Engineer: The target is an outer membrane lipoprotein-sorting protein from Flavobacteriaceae.

Target sequence: MKRLLLLIILTSYLTSFAQNEKNDLLKEVLNKLEIDKADCFDQLITHHDFGKETLFVIPTINEEGDGYAILNNNIILINNQNHEIIGKFQKNNDLYTDAVRLDKIEIDSSLFRISNSKSAFKLIFSYSNNNKPNPYYSVSMSLFINEKESLLRILKEYDIETIYGETDTNCQGEFEKHTKQFQIIENSSRQFPEIRVLDSIRNFRISQNCKMELVQTKITTDTLRFQVKEYKYAM

Starting binder: MTLRERLREKVAEVRRQFDNGEADFDELVSSLIGVAAKIKDGSIAFKAFQAFRRVENTGTDEAIEELIQLLEEKLA

Computed backbone of the complex, before any changes:
Amino acid sequence: MKRLLLLIILTSYLTSFAQNEKNDLLKEVLNKLEIDKADCFDQLITHHDFGKETLFVIPTINEEGDGYAILNNNIILINNQNHEIIGKFQKNNDLYTDAVRLDKIEIDSSLFRISNSKSAFKLIFSYSNNNKPNPYYSVSMSLFINEKESLLRILKEYDIETIYGETDTNCQGEFEKHTKQFQIIENSSRQFPEIRVLDSIRNFRISQNCKMELVQTKITTDTLRFQVKEYKYAM
Amino acid sequence: MTLRERLREKVAEVRRQFDNGEADFDELVSSLIGVAAKIKDGSIAFKAFQAFRRVENTGTDEAIEELIQLLEEKLA
């Protein structure tokens, strides 16, 4: 048997084994939460293995109709060794998908560093629409910390990238793109320091030859401040 | 009863609950989002999405009031 064929067989086996292990763990989590698999919104279920712990995001259907869903959010942190739930966040009617579609939920493999002793899990939500004259795309971030046996949401869906604009059938249009970068301001005496946000704003124009041209770049700032139990921001 | 009439009645109930402080913001928002989704209008869907994000981020009466007014006007 050729060496290439053996390598392909081995990698396929290892991939299938890893998927089966996490599928089994998911079934255990659903059973512990008394969640029926049929109530799950499968296309948005995701997980990430942090080594000693695995984080699951398990949306469940509250209401579903033609082209939309209102979803409950279940976020569960599991100890990989004993399979105990070591952190939990559950909130009804927490997610919404419609003409502006929630395309994907991701768990970033890197933690968001709040301070020297505190880091947050980072969840990324991607949205888009199918409105060609007025296209919209966004990526938002939520932050969760583990306190005792709870997961606490300390930032809810702050937009880190947005693209929106207007176009017509003659390759005429304008777009605005926002891309954000974060800096922790550690000179605060607070447990949760202020977060400075640099918003890079790029304006584009579509010319008659259907090419996007950068017209302007502008930078603005925002400050996220922790109030009571979460970071707040103005819109 | 038509869908439009049912949706109008639902928004009226949410308006009453909001004005009287009878329900928490999560319940009000969920009901309003359900109404917006059933209208099947892309412009309303986008505006409802934006309002939903504002309510969820600020938790203020202003964002809820604006979403109610949007739906009242659309369903009038």
């Amino acid at each position: 048997m050729k060496r290439l064929l053996l390598l392909i067989i081995l990698t396929s086996y290892l991939t299938s084994f890893a998927q089966n292990e996490k599928n089994d763990l998911l079934k255990e989590v659903l059973n512990k939460l008394e969640i029926d698999k049929a109530d799950c919104f499968d296309q948005l279920i995701t997980h990430h293995d942090f080594g000693k712990e695995t984080l699951f995001v398990i949306p469940t259907i509250n209401e579903e109709g033609d082209g939309y869903a209102i979803l409950n959010n279940n976020i569960i942190l599991i100890n990989n060794q004993n399979h105990e739930i070591i952190g939990k966040f559950q909130k009804n009617n927490d997610l919404y998908t419609d003409a502006v579609r929630l395309d994907k939920i991701e768990i970033d493999s890197s933690l968001f560093r709040i301070s020297n002793s505190k880091s947050a899990f980072k969840l990324i939500f991607s949205y888009s629409n199918n409105n060609k004259p007025n296209p919209y795309y966004s990526v938002s971030m939520s932050l969760f910390i583990n306190e005792k046996e709870s997961l606490l949401r300390i930032l809810k869906e702050y937009d880190i990238e947005t693209i929106y604009g207007e176009t017509d059938t003659n390759c005429q249009g304008e777009f605005e793109k926002h891309t954000k970068q974060f800096q922790i301001i550690e000179n605060s005496s607070r447990q949760f320091p202020e977060i400075r946000v640099l918003d890079s704003i790029r304006n584009f124009r579509i010319s008659q030859n259907c090419k996007m041209e950068l017209v302007q770049t502008k930078i603005t700032t925002d400050t996220l401040r922790f109030q009571v139990k979460e970071y707040k921001y103005a819109m | 009863m038509t869908l439009r009439e049912r949706l109008r009645e639902k928004v009226a109930e949410v308006r009453r609950q909001f004005d009287n402080g009878e329900a928490d913001f999560d319940e009000l928002v969920s009901s309003l989002i359900g109404v917006a989704a059933k209208i099947k209008d892309g412009s309303i869907a986008f505006k409802a999405f934006q309002a939903f994000r504002r309510v969820e981020n600020t938790g203020t009466d202003e964002a809820i009031e604006e979403l109610i007014q949007l739906l009242e006007e659309k369903l009038a």

Analyst: Every structure and outcome here is computed, and none has experimental confirmation.

Engineer: Does A37V, in helix 2, make a better or worse binder?

Analyst: A far worse one, by prediction. Binder Ala37 rests against target Tyr68, and the valine mutant has no reliable placement. A branched side chain may crowd this particular arrangement. The starting sequence remains the working design.

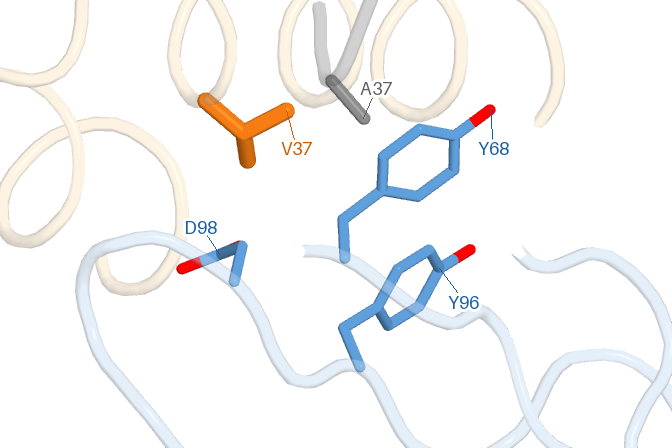
A37V near target Tyr68, Tyr96 and Asp98, with the old side chain gray, the new one orange and target residues blue. Only one of the repeated predictions is pictured each time, with dashes for its possible hydrogen bonds; the discussion ignores those that don't recur across predictions.

Engineer: With S30H and K38Y in helix 2, is the mutant stronger or weaker than the working design?

Analyst: Predicted weaker, so we drop it. Binder Ser30 hydrogen-bonds to target Asn93, and binder Lys38 forms a salt bridge with target Glu63. The mutant's position is uncertain. Tyrosine cannot supply lysine's charge, but either replacement could be responsible.

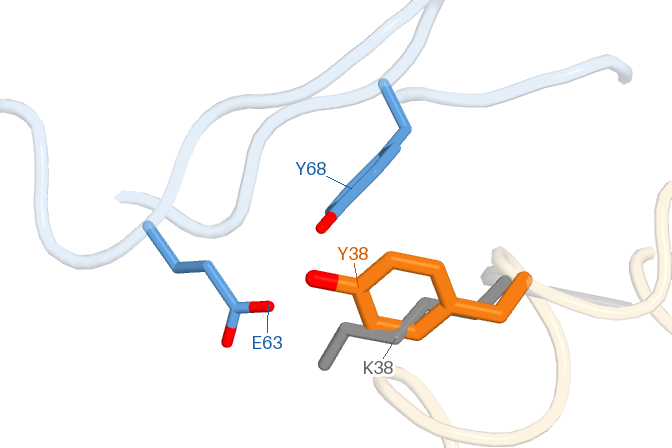
K38Y laid onto the earlier pose, near target Glu63 and Tyr68.

Engineer: Is N57H, in helix 3, enhancing, neutral or detrimental for affinity?

Analyst: Strongly detrimental in the prediction, and not kept. Binder Asn57 lies against target Tyr233 and hydrogen-bonds to it. With histidine, no dependable complex emerges, so the contacts cannot say why.

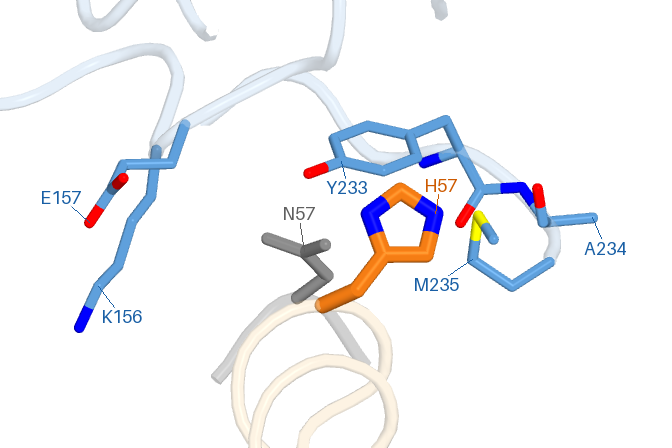
N57H laid onto the earlier pose, near target Lys156, Glu157 and Tyr233.

Engineer: Rank A36I with G42M against the working design.

Analyst: The mutant is predicted to bind far more strongly and becomes the working design. Neither original residue has a steady contact. Now Ile36, in helix 2, meets target Tyr96, while Met42, in helix 3, reaches target Ala99, Asn129 and Asn131. Binder Ala37 trades target Tyr68 for Ile70 and Tyr96, and binder Phe49 also gains Tyr96. The larger nonpolar side chains probably bury previously unused surface, though their shares cannot be separated.

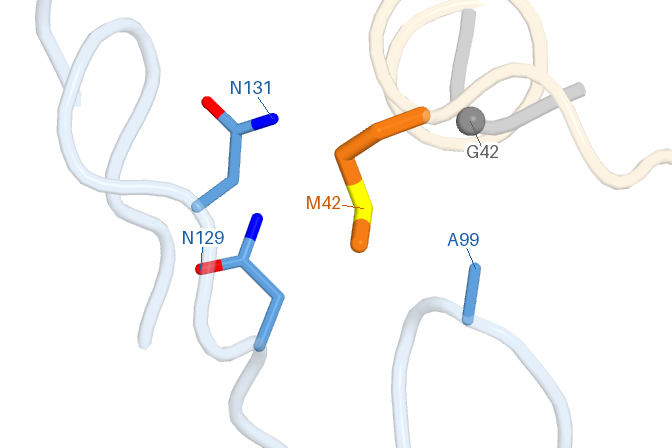
G42M beside target Ala99, Asn129 and Asn131.

Engineer: Do I39V in the loop, plus F49M, F52K and R53Q in helix 3, make a better or worse binder?

Analyst: Far worse, as modelled, and discarded. Binder Ile39 only grazes target Ala99, but binder Phe49 nestles among target Tyr96, Val100, Tyr127 and Tyr136. Binder Phe52 covers Tyr96, and binder Arg53 pairs with target Glu157 and Asp159. The mutant finds no convincing placement, plausibly because aromatic surface and a complementary charge disappear together.

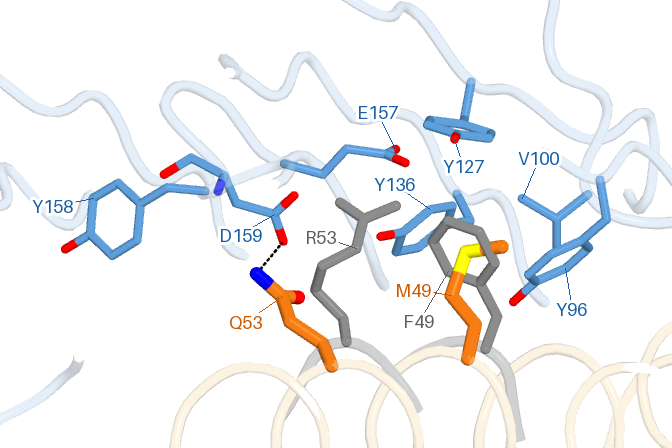
F49M and R53Q near target Tyr127, Tyr136, Glu157 and Asp159.

Engineer: Is a mutant with S30D, I36M, F46S and F52L stronger or weaker?

Analyst: Computed to be weaker, so we leave it. In helix 2, Asp30 loses serine's hydrogen bond to target Asn93, and Met36 leaves target Tyr96, merely brushing Asp98. In helix 3, Ser46 keeps target Tyr136 but loses Tyr164, while Leu52 retains Tyr96. Binder Asp26 also loses its salt bridge to target Lys91. These losses apparently outweigh gains elsewhere, including a backbone hydrogen bond from binder Met42 to target Asn131.

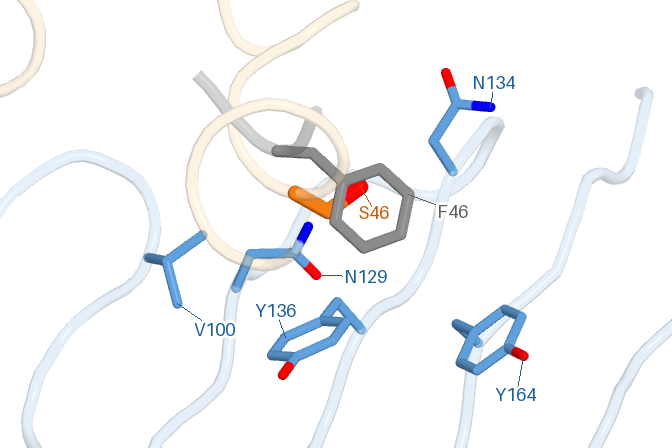
F46S near target Val100, Tyr136 and Tyr164.

Engineer: How would you classify A37V on the current working design?

Analyst: Strongly detrimental to predicted affinity, and not adopted. Binder Ala37 now sits against target Ile70 and Tyr96, and valine again leaves the complex unresolved. With these neighbors, the extra bulk may be hard to accommodate.

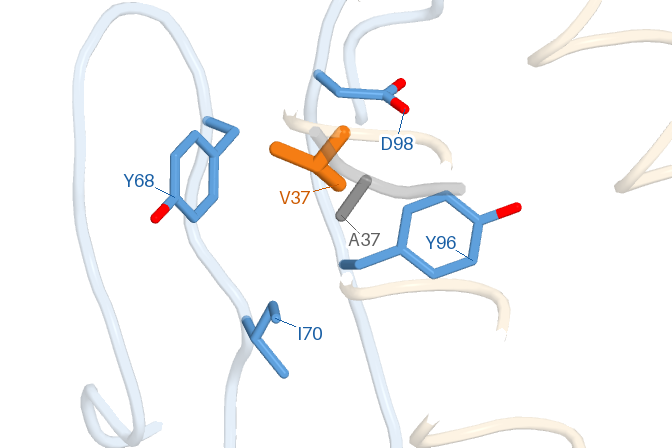
A37V laid onto the earlier pose, among target Tyr68, Ile70 and Tyr96.

Engineer: Which binds more strongly, F49R or the working design?

Analyst: The working design, by prediction, so it stays. Binder Arg49 keeps phenylalanine's contacts with target Val100, Tyr127 and Tyr136, adding a salt bridge to Asp98 and a hydrogen bond to the Val100 backbone. However, it loses Tyr96. Here the polar gains may not repay that loss and the cost of partly burying a charge.

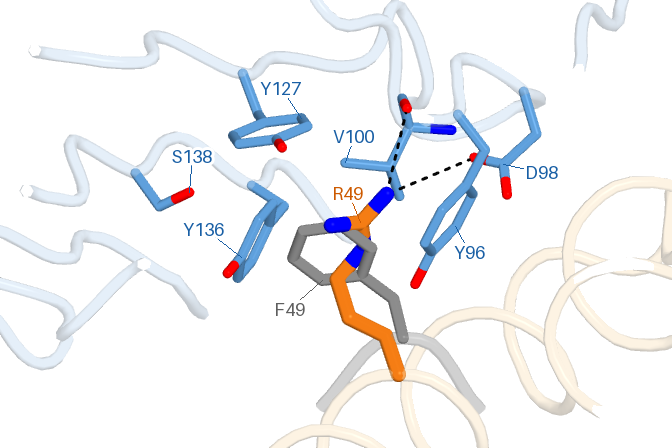
F49R among target Tyr96, Asp98, Val100, Tyr127 and Tyr136.

Engineer: Does N57H make the present binder better or worse?

Analyst: Worse in the prediction, so asparagine stays. Both side chains touch target Tyr158 and hydrogen-bond to the Glu157 backbone. Histidine adds contact with target Glu157 and Tyr233, but the backbone-to-backbone hydrogen bond with Tyr233 disappears. That bond may be worth more than the added surface.

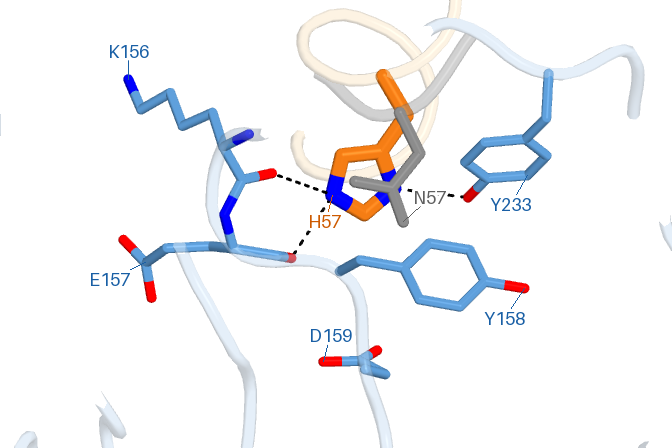
N57H beside target Glu157, Tyr158 and Tyr233.

Engineer: Is F52L alone stronger or weaker?

Analyst: Predicted stronger, and it enters the working design. Binder Leu52 lies against target Tyr96 just as phenylalanine does, so the contacts do not explain the gain. Its earlier appearance in a weaker mutant shows how a combination can hide a useful replacement.

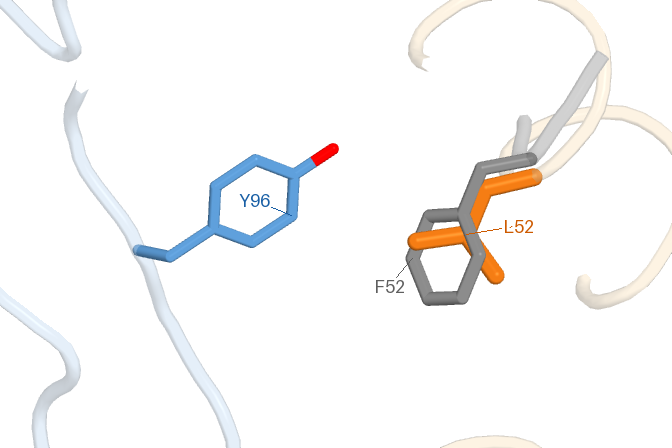
F52L beside target Tyr96.

Engineer: Is F46I together with N57H enhancing, neutral or detrimental?

Analyst: Enhancing, as computed, and both carry forward. Binder Ile46 keeps target Tyr136 and adds Asn134. Binder His57 retains asparagine's contact with target Tyr158 and hydrogen bond to the Lys156 backbone, while adding a bond to the Glu157 backbone and contact with Tyr233. This time the backbone pairing with Tyr233 survives, which may let the ring fit without penalty. Neither replacement can take sole credit.

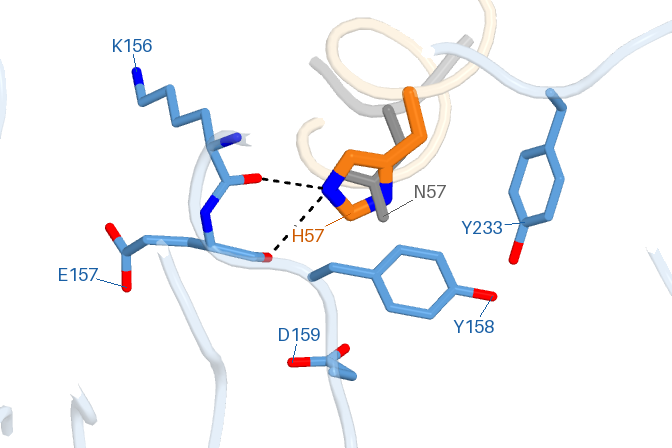
N57H among target Lys156, Glu157, Tyr158 and Tyr233.

Engineer: Rank A37K, K40G, F49W and R53G, together, against the working design.

Analyst: The working design is predicted far stronger and stands. The mutant has no trustworthy placement. It puts a long, charged side chain against target Ile70 and Tyr96, and alters binder Lys40, which hydrogen-bonds from the loop to the target Asp66 backbone. It also enlarges the ring at binder position 49 and removes binder Arg53's salt bridges to target Glu157 and Asp159. Any of these could contribute.

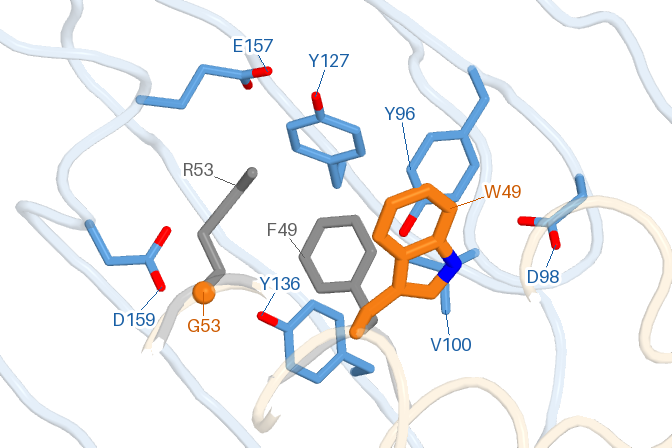
F49W and R53G laid onto the earlier pose, near target Tyr127, Tyr136, Glu157 and Asp159.

Engineer: Do F49K and H57N make a better or worse binder?

Analyst: Neither; predicted binding is comparable, and the working design is unchanged. Binder Lys49 keeps phenylalanine's neighbors and hydrogen-bonds to target Tyr96, suggesting that a long aliphatic stem can stand in for the ring. Binder Asn57 gives up the bond to the target Glu157 backbone and some Tyr233 contact, but keeps the backbone pairing. The effects could be small or could cancel.

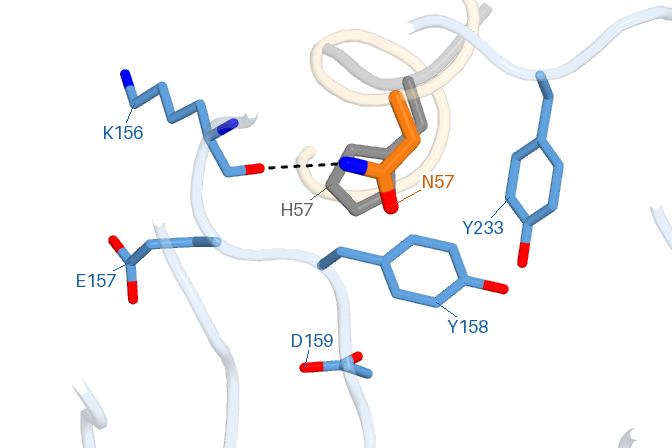
H57N near target Lys156, Glu157 and Tyr233.

Engineer: With A37V, A45K, F49R and T58S, is the mutant stronger or weaker?

Analyst: Stronger by prediction, and it becomes the working design. Binder Val37 keeps target Ile70 and Tyr96 and adds Tyr68 and Asp98. In helix 3, Lys45 forms a salt bridge with target Asp98, where alanine only skims Ala99. Binder Arg49 lies against target Val100, Tyr127 and Tyr136, without Tyr96. Binder Ser58, like threonine, hardly reaches target Lys232 and Tyr233.

Binder Met42 spreads onto target Val100 and Asn134, although binder Ile36 loses Tyr96 and binder Lys38 loses its bridge to Glu63. A37V and F49R each hurt alone in earlier designs, so their value seems to depend on their surroundings. Lys45 may help, but no mutant isolates it.

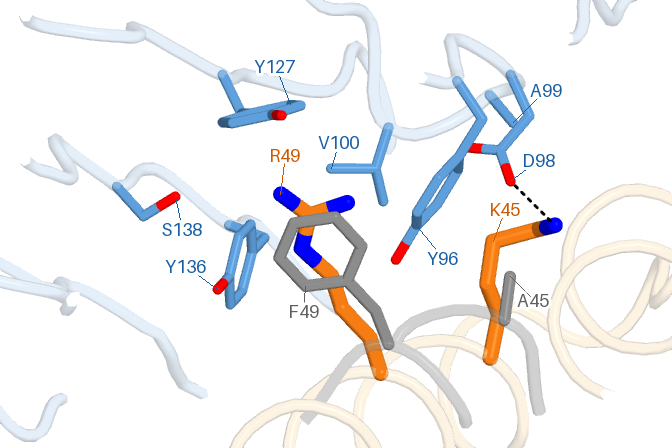
F49R and A45K near target Asp98, Val100, Tyr127 and Tyr136.

Engineer: How would you classify S58K, in helix 3?

Analyst: Neutral for predicted affinity, so serine stays. Lysine reaches target Tyr233, which serine only brushes, but this probably peripheral contact brings no clear benefit.

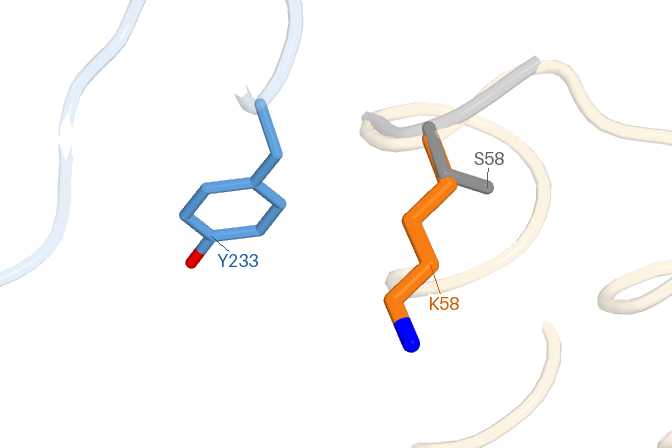
S58K beside target Tyr233.

Engineer: Which ranks higher, V37E with R49F or the working design?

Analyst: The working design, by a wide predicted margin, and it stays. The mutant cannot be placed reliably. Binder Val37 sits among target Tyr68, Ile70, Tyr96 and Asp98, so glutamate would bring negative charge into a largely nonpolar site beside another acid. That is the likelier problem, since phenylalanine at binder position 49 serves earlier designs, but the replacements come together.

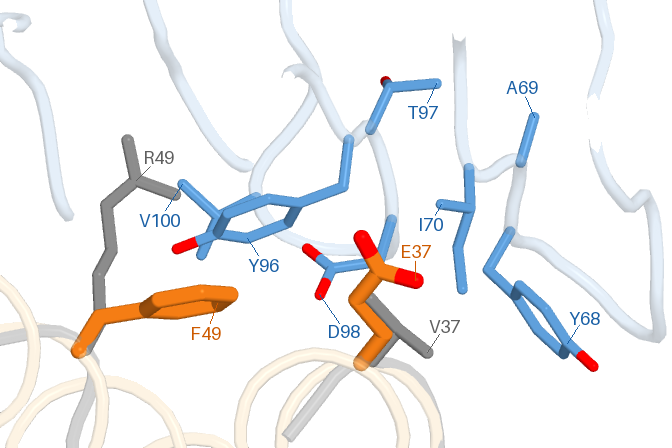
R49F and V37E laid onto the earlier pose, near target Tyr68, Ile70, Tyr96 and Asp98.

Engineer: Do D26A in helix 2 and R49G make a better or worse binder?

Analyst: Far worse, as modelled, and not kept. Binder Ala26 cannot form aspartate's salt bridge with target Lys91. Binder Gly49 abandons target Val100, Tyr127 and Tyr136 and scarcely meets Tyr96. The binder shifts, and its Val37 loses target Asp98. Glycine probably leaves a hollow and may loosen the helix, though the lost bridge could matter too.

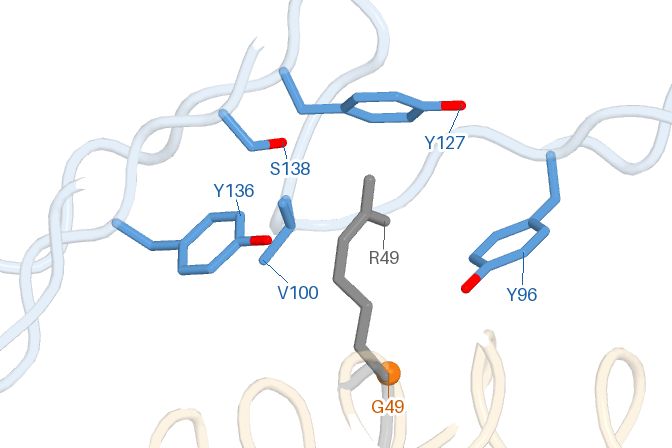
R49G near target Tyr96, Val100, Tyr127 and Tyr136.

Engineer: Which design is best overall?

Analyst: The one carrying A36I, A37V, G42M, A45K, F46I, F49R, F52L, N57H and T58S. It is predicted to bind far better than the start, with a confidently modelled interface.

Final sequence: MTLRERLREKVAEVRRQFDNGEADFDELVSSLIGVIVKIKDMSIKIKARQALRRVEHSGTDEAIEELIQLLEEKLA

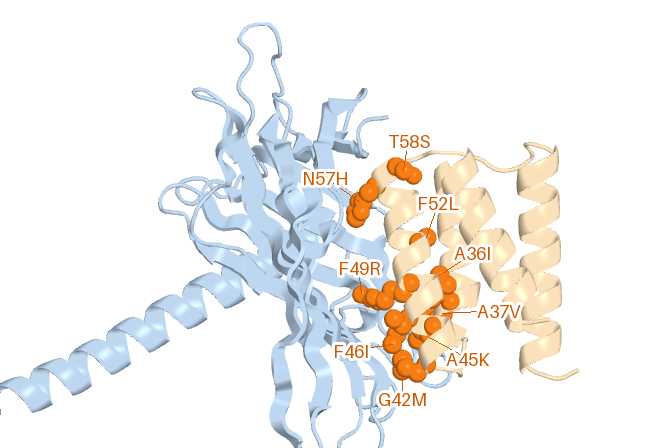
The final complex, with the target pale blue, the binder pale orange and side chains that differ from the start as orange spheres.

Engineer: What does this target want from a binder?

Analyst: The predictions favor nonpolar coverage around target Tyr96, supplied by binder Ile33, a compact residue at 37 and leucine rather than phenylalanine at 52. They also favor Met42 along the target loops bearing Ala99 and Asn131, and Ile46 against Tyr136, though both arrive in combinations. Binder position 49 needs substantial bulk against target Val100, Tyr127 and Tyr136; phenylalanine, lysine or arginine can serve, depending on context.

Around that core, the favored design matches charges: binder Asp26 with target Lys91, Lys40 with Asp66, Lys45 with Asp98, Arg53 with Glu157 and Asp159, and Glu56 with Lys156. Binder Ser30 hydrogen-bonds to target Asn93, and position 57 suits histidine or asparagine, with histidine faring well only when the backbone pairing with target Tyr233 holds.

Judging from combined replacements, the predictions discourage charge at binder position 37, glycine at 49, and removing the salt bridges at 26 or 53. They also caution against assuming that a replacement behaves the same once its neighbors change.